Target, a TfoX C-terminal domain-containing protein from Alphaproteobacteria: MPSPVSTIRNLGPAMEAAFARVDINSAEELRDLGADAAYARLLENGQRPHFIGYYVIVMGLQGRPWNDCKGEEKKALRKRFDALKAAHMDVGLSELEKILDEIGVRR

Starting nanobody: EVKLVESGGGLVQPGGSLRLSCAASGSISGLYSMGWYRQTPGKQRDLVADIDNDGDIYYGDSVKGRFTISRDNTKNTVYLQMNSLKPEDTAVYYCYGLDPDMEEYWGQGTQVTVSS

A model of the two together, with the target as the first chain:
């Protein structure tokens, strides 16, 4: 039987609901995708990016508590997180914002 | 239930300063992070500053060097010192917090206006 996303360490019902909105409905699916691909789906669906929300997934998939994420490992994950935002955050949400910018509604 | 209460907004001349505060209350035992976003009409909320439970601080690019986030000894209250204010800093400033389940909590917002 597929396990709920919330069986992964660090992840609770709110993260499970967020992943369900992007058709990630089991811990097995999330493990198969990996943290970066899964988080990219969240960003493309309009999830507000939070660095700690990203690295709790990375740590959870490793079976580690989120607060093990410190020092150089945390800095490296920050770079990965920033890259994910740059590559994926504007895909879905930017379509509307591009239209608004083109017609001069925003600065 | 978690409540976030901002204060300190207002009208200020370019080059001026303001200090915002945000107190978290209610049924929280601790937040993973607290911080500030700001929003102008028709745009999404933009990160201004975030401080996490390790004390690591992250700023939006447009405010680095001008704004300082800090947390007091209670860890449930954060401050945003805003110096060298520019007209483009005009926005509604929202305090936010994240709980252990990554739920977002938002204040009501406080208007900051930097007059031309």
């Amino acid at each position: 039987m597929p396990s709920p996303v919330s069986t992964i360490r660090n992840l609770g019902p709110a993260m499970e609901a967020a992943f369900a909105r992007v058709d990630i409905n089991s811990a097995e699916e999330l493990r198969d995708l990996g943290a970066d691909a899964a988080y990219a789906r969240l960003l493309e669906n309009g999830q507000r990016p939070h660095f700690i929300g990203y690295y709790v997934i990375v740590m959870g998939l490793q079976g580690r508590p989120w607060n093990d994420c410190k020092g150089e490992e945390k800095k490296a994950l920050r770079k990965r997180f920033d890259a994910l935002k740059a590559a994926h955050m504007d895909v879905g949400l930017s379509e509307l914002e591009k239209i608004l910018d083109e017609i001069g509604v925003r600065r | 239930e978690v409540k976030l209460v901002e204060s300190g907004g207002g009208l200020v001349q370019p080059g001026g300063s303001l200090r915002l505060s945000c107190a978290a209350s209610g049924s929280i035992s601790g937040l993973y992070s607290m911080g500030w976003y700001r929003q102008t009409p028709g745009k999404q909320r933009d990160l201004v500053a975030d401080i996490d439970n390790d004390g690591d601080i992250y700023y939006g690019d447009s405010v680095k060097g001008r704004f300082t986030i800090s947390r007091d000894n209670t860890k449930n209250t954060v401050y945003l010192q805003m110096n060298s204010l520019k007209p483009e800093d005009t926005a509604v400033y929202y305090c936010y917090g994240l709980d252990p389940d990554m739920e977002e909590y938002w204040g009501q917002g406080t208007q900051v206006t930097v007059s031309s």

The site spans helices and loops of the target, including Gly12 to Met15, Arg48 to Gly53, and a lysine- and arginine-rich stretch following Trp66. Residues are numbered sequentially along each chain, not by an antibody scheme. All structures and binding effects here are computed predictions, not experimental measurements. Each design is compared with the parent sequence, the best one so far, and every change is in the binder.

## Design 1

Q: What happens when leucine 98, in CDR3, changes to isoleucine?

A: Predicted binding is about the same, so the parent stays. Either isomer rests against target His50, suggesting that this contact tolerates a shifted branch point.

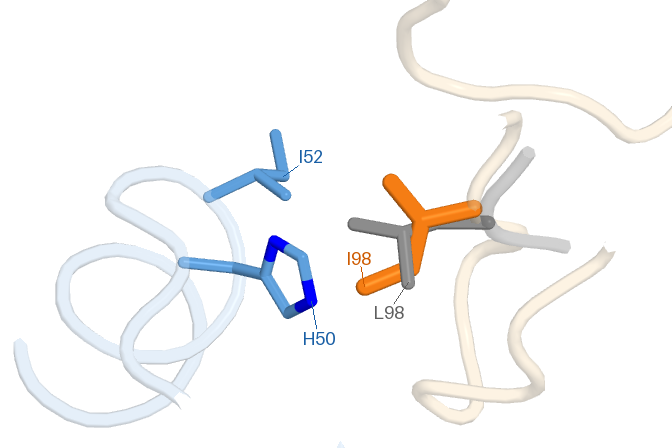
Leucine 98 to isoleucine beside target His50 and Ile52, with the old side chain gray, the new one orange and target residues blue. Throughout, dashed lines are the polar contacts of just the one model drawn; a bond that most other predictions lack is treated as absent in the text.

## Design 2

Q: What if isoleucine 57 to alanine, in CDR2, accompanies leucine 98 to isoleucine?

A: The predicted effect is neutral, and neither change is kept. Position 57 has no lasting target contact either way. Ile98 reaches target Ile52 as well as His50, but binder Tyr32 loses its hydrogen bond to target Trp66, so gains and losses may cancel.

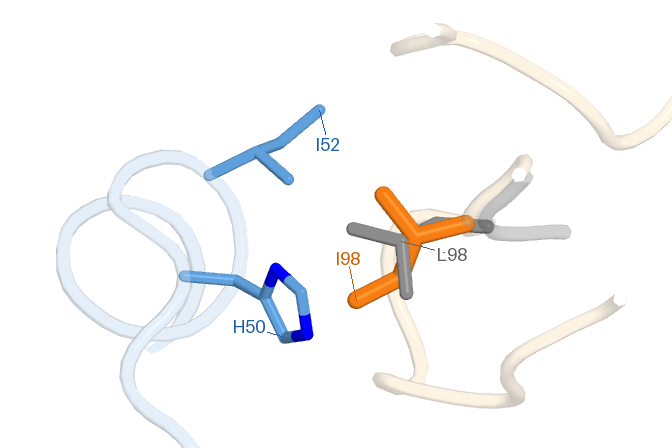
Leucine 98 to isoleucine, with target His50 and Ile52.

## Design 3

Q: How do tyrosine 32 to lysine and serine 33 to leucine, both in CDR1, fare?

A: This design is a poorer predicted binder and is dropped. Lys32 still lies against target Ile52 and Trp66 but lacks tyrosine's hydrogen bond to Trp66, while Leu33 gains contact with target His50. A charged, flexible chain may suit this hydrophobic patch less than a ring, though the changes are not tested separately.

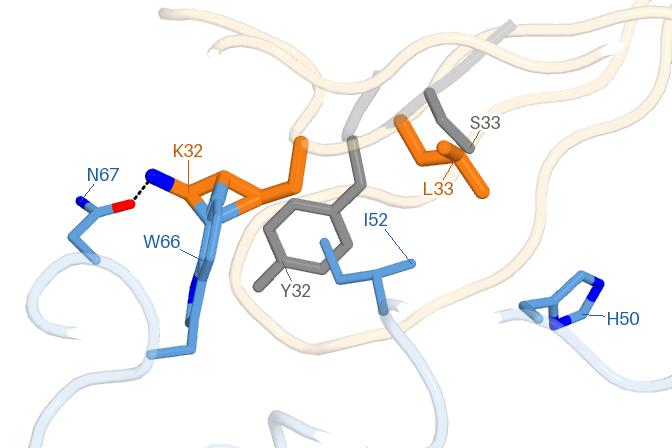
Tyrosine 32 to lysine and serine 33 to leucine, with target His50, Ile52, Trp66 and Asn67.

## Design 4

Q: What comes of combining leucine 31 to isoleucine, leucine 98 to isoleucine and glutamate 103 to isoleucine?

A: The design is predicted to bind better and becomes the parent. Ile31, in CDR1, makes no steady contact, while Ile98 and Ile103, in CDR3, keep their predecessors' contacts with target His50 and Ala14. Binder Pro100 now settles against target Ile52 and Trp66, although some other contacts there fade. No single change can take the credit.

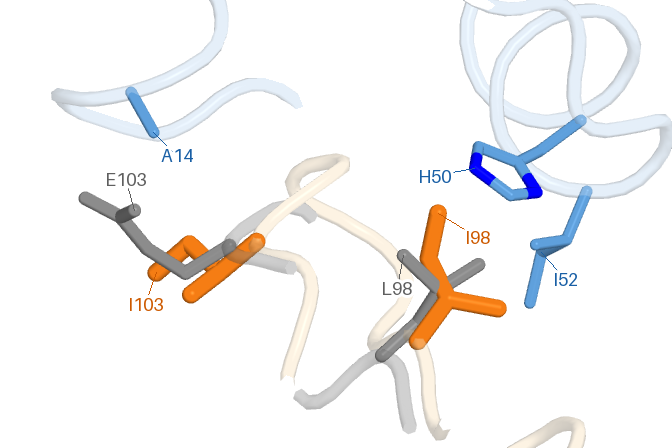
Leucine 98 to isoleucine and glutamate 103 to isoleucine, with target Ala14, His50 and Ile52.

## Design 5

Q: What does glutamate 104 to glutamine, in CDR3, do?

A: The predicted effect is strongly negative, so glutamate stays. Glu104 forms a salt bridge with target Arg48 and a hydrogen bond with His50, whereas Gln104 only grazes Arg48. Binder Ile103 and Trp106 lose contacts too. Since glutamine is similar in size, the negative charge probably anchors this part of the loop.

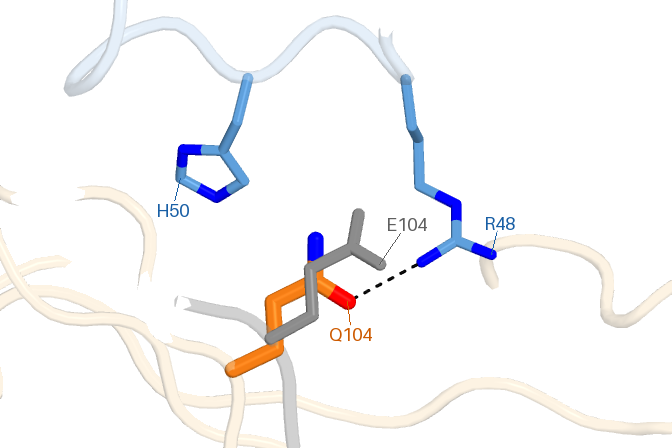
Glutamate 104 to glutamine, with target Arg48 and His50.

## Design 6

Q: What follows from aspartate 54 to threonine, in CDR2, with aspartate 101 to glutamate, in CDR3?

A: The pair is predicted to bind worse and is discarded. Position 54 trades salt bridges with target Lys70 and Lys74 for a hydrogen bond to Lys74. Glu101 retains the hydrogen bonds to the target backbone at Gly12, Ala14 and Met15, but no longer nestles against Met15. Either change could be responsible.

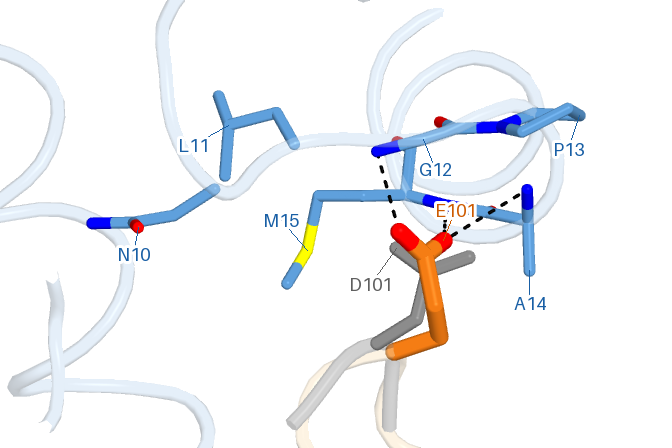
Aspartate 101 to glutamate, with target residues Asn10 to Met15.

## Design 7

Q: How does aspartate 101 to valine fare on its own?

A: It gives a poorer predicted binder, and aspartate stays. Valine's side chain cannot hydrogen-bond to the target backbone at Gly12, Ala14 and Met15, and only brushes Ala14. A helix begins here, and its exposed backbone NH groups likely favor a carboxylate.

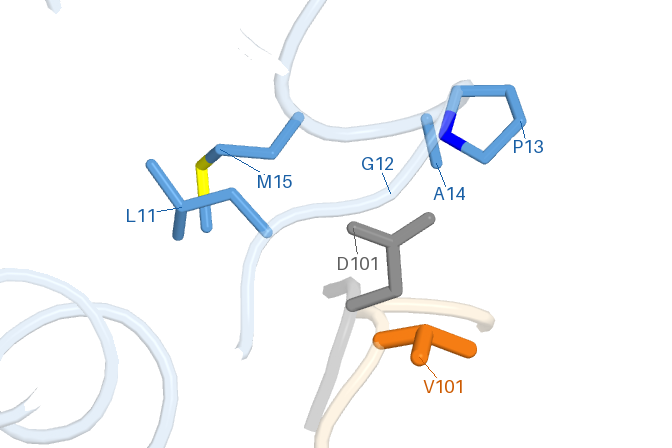
Aspartate 101 to valine, with target residues Leu11 to Met15.

## Design 8

Q: What is the effect of isoleucine 103 to aspartate?

A: The predicted effect is negative, so isoleucine remains. Ile103 leans on target Ala14, which Asp103 scarcely reaches. A short, charged side chain is probably a weak partner for alanine's methyl group; the longer starting glutamate does make that contact.

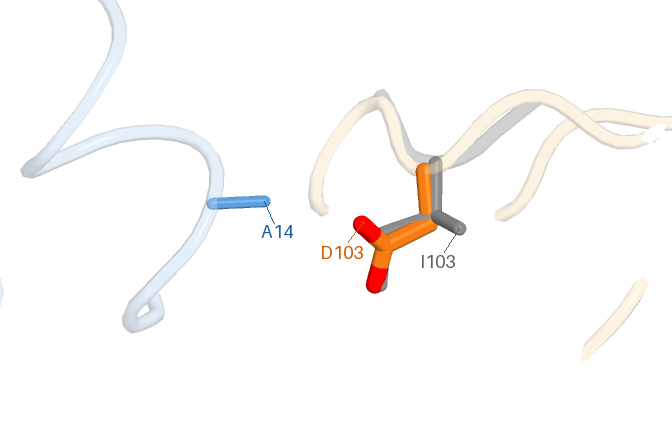
Isoleucine 103 to aspartate, with target Ala14.

## Design 9

Q: What about glutamate 104 to leucine?

A: This design is predicted to bind far worse and is set aside. The modelled complex is too uncertain for its contacts to be read. Leucine can supply neither the salt bridge to target Arg48 nor the hydrogen bond to His50, which, as with glutamine, points to a need for the carboxylate.

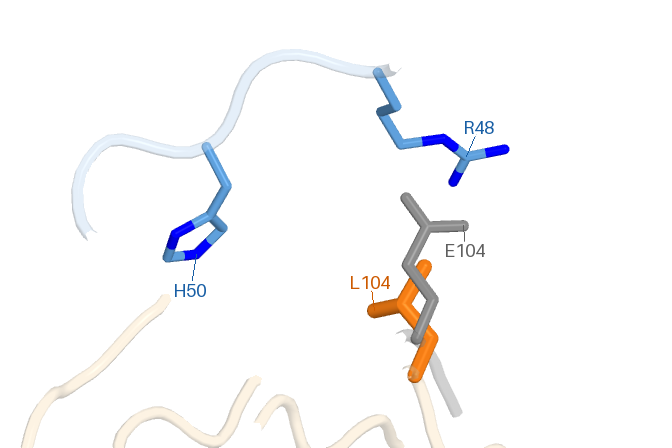
Glutamate 104 to leucine, with target Arg48 and His50.

## Design 10

Q: How does CDR3 respond to tyrosine 96 to asparagine, isoleucine 98 to lysine and aspartate 99 to glycine together?

A: The result is a poorer predicted binder, and none is kept. Asn96 loses tyrosine's contact with target His50, Lys98 still touches that histidine, and Gly99 makes no steady contact. Binder Glu104 also loses its hydrogen bond to His50. The combination may loosen the loop's fit around this residue.

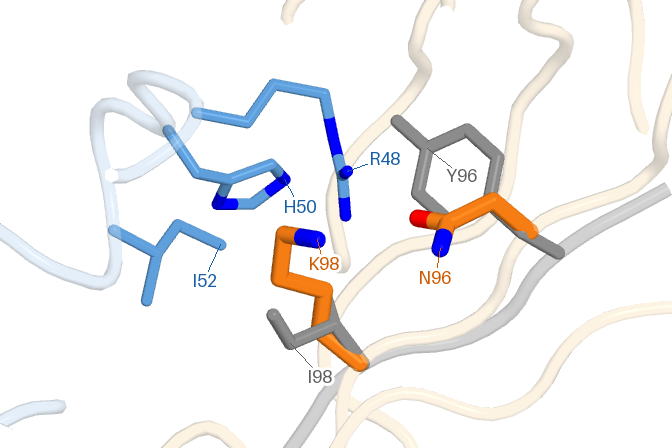
Isoleucine 98 to lysine and tyrosine 96 to asparagine, with target Arg48, His50 and Ile52.

## Design 11

Q: Does aspartate 99 to leucine matter?

A: Predicted binding is essentially unchanged, so the parent stands. Asp99 only skims target Ile52, and Leu99 has no lasting contact. Binder Met102 gains contacts while Pro100, Ile103 and Glu104 lose some, perhaps an even trade.

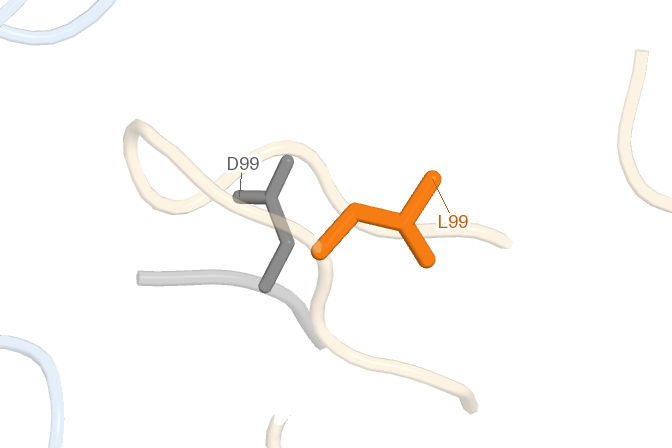
Aspartate 99 to leucine, with no target residue near enough to draw.

## Design 12

Q: What happens with aspartate 56 to methionine, in CDR2?

A: The design is predicted to bind worse, and aspartate is retained. Met56 lies against target Phe51 and Lys74 but gives up the salt bridge to Lys74. The nonpolar contact apparently does not repay the lost charge pairing.

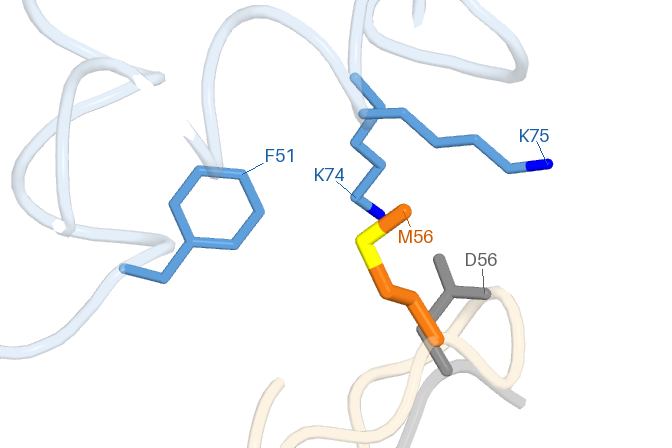
Aspartate 56 to methionine, with target Phe51, Lys74 and Lys75.

## Design 13

Q: How does aspartate 99 to threonine turn out?

A: The predicted effect is positive, and Thr99 joins the parent. Both residues make only glancing contact with target Ile52, so the contacts do not explain the gain.

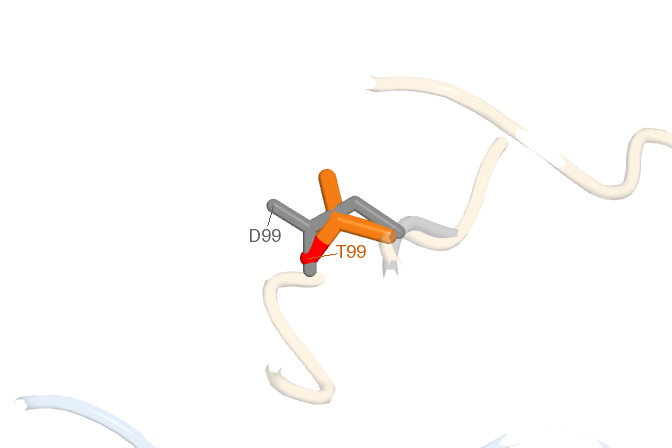
Aspartate 99 to threonine, with no target residue within drawing range.

## Design 14

Q: What does tyrosine 32 to tryptophan bring?

A: It yields a better predicted binder and is carried forward. In the parent, Tyr32 touches target Ile52 and Trp66 and hydrogen-bonds to Asn67. Trp32 lies against all of these and hydrogen-bonds to target Tyr55 instead. The larger ring probably covers the hydrophobic patch more fully while still offering a donor.

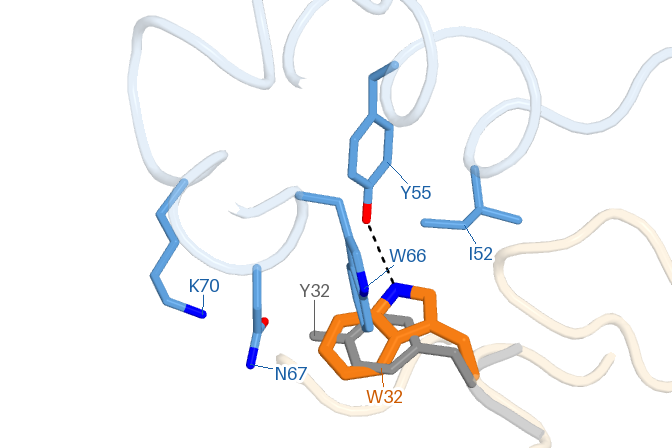
Tyrosine 32 to tryptophan, with target Ile52, Tyr55, Trp66, Asn67 and Lys70.

## Design 15

Q: What results from proline 100 to phenylalanine, in CDR3?

A: The predicted effect is negative, so proline stays. Pro100 touches target Trp66, and Phe100 adds Asn10 and Ile52, so the contacts alone do not account for the loss. Proline's rigidity may help hold the loop's shape.

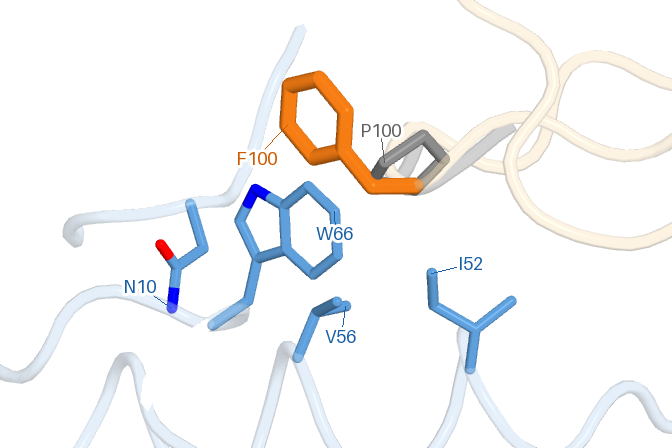
Proline 100 to phenylalanine, with target Asn10, Ile52, Val56 and Trp66.

## Design 16

Q: How do tyrosine 58 to glutamate, in CDR2, and isoleucine 98 to valine fare together?

A: This is a better predicted binder, and both changes enter the parent. Tyr58 rests against target Arg78, whereas Glu58 forms salt bridges with Arg78 and Lys85, despite the like charge of nearby Asp82. Val98 keeps target His50 but loses Ile52. The new charge pairing is a plausible cause, though it is not isolated.

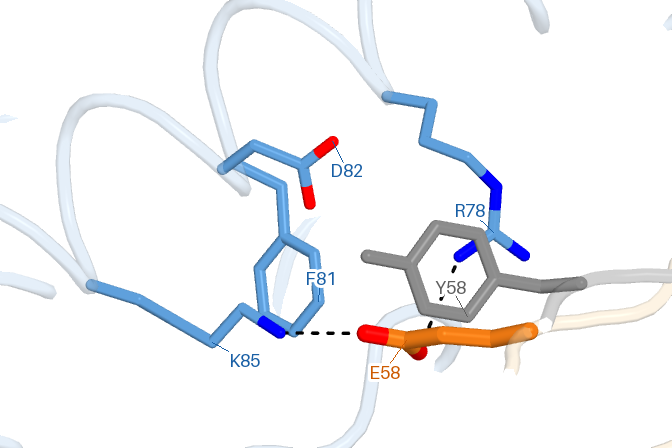
Tyrosine 58 to glutamate, with target Arg78, Phe81, Asp82 and Lys85.

## Design 17

Q: What comes of aspartate 54 to lysine with threonine 99 to isoleucine?

A: The design is predicted to bind far worse, and the parent is kept. Lys54 loses the salt bridges to target Lys70 and Lys74 and only grazes Asn67, while Ile99 makes no steady contact. The binder shifts, costing Trp32 its hydrogen bond and Pro100 its contacts. Repulsion between lysines is a likely contributor, though Ile99 may share the blame.

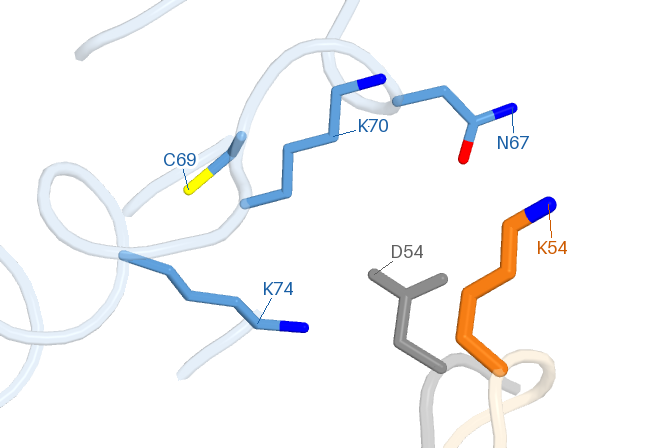
Aspartate 54 to lysine, with target Asn67, Cys69, Lys70 and Lys74.

## What the target wants

Design 16 is the best overall: EVKLVESGGGLVQPGGSLRLSCAASGSISGIWSMGWYRQTPGKQRDLVADIDNDGDIEYGDSVKGRFTISRDNTKNTVYLQMNSLKPEDTAVYYCYGVTPDMIEYWGQGTQVTVSS

It carries Ile31, Trp32, Glu58, Val98, Thr99 and Ile103, and is predicted to bind far better than the start, with a confidently modelled interface.

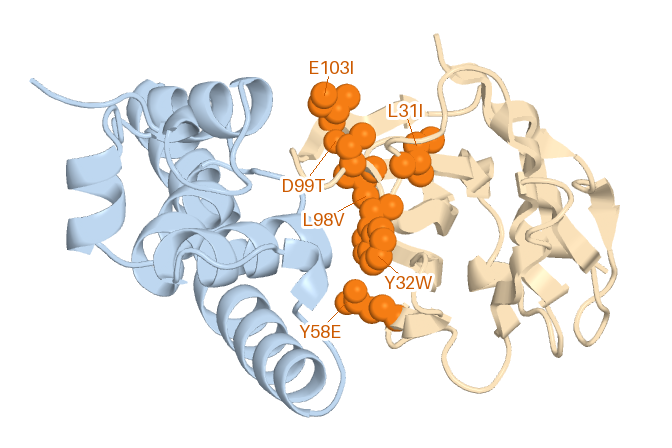
The final complex, with the target pale blue, the binder pale orange and side chains that differ from the start as orange spheres.

The predictions favor acidic binder residues at several places. Glu104 pairs with target Arg48 and His50, and Asp101 meets the target backbone at Gly12, Ala14 and Met15. In CDR2, the binder's Asp52, Asp54, Asp56 and Glu58 face the target's basic stretch of Lys70, Lys74, Arg78 and Lys85.

Between these anchors, they favor tryptophan at binder position 32 and proline at 100 against target Ile52 and Trp66. Tyr96 and an aliphatic residue at 98 suit target His50, and Ile103 suits Ala14. Threonine is preferred at 99 for reasons the contacts leave open.

The predictions argue against removing the carboxylate at 104 above all, and also at 101 or 56, and against phenylalanine at 100 or aspartate at 103. Replacing Asp54, or placing lysine at 32 or 98, also looks unfavorable, though these are seen only alongside other changes.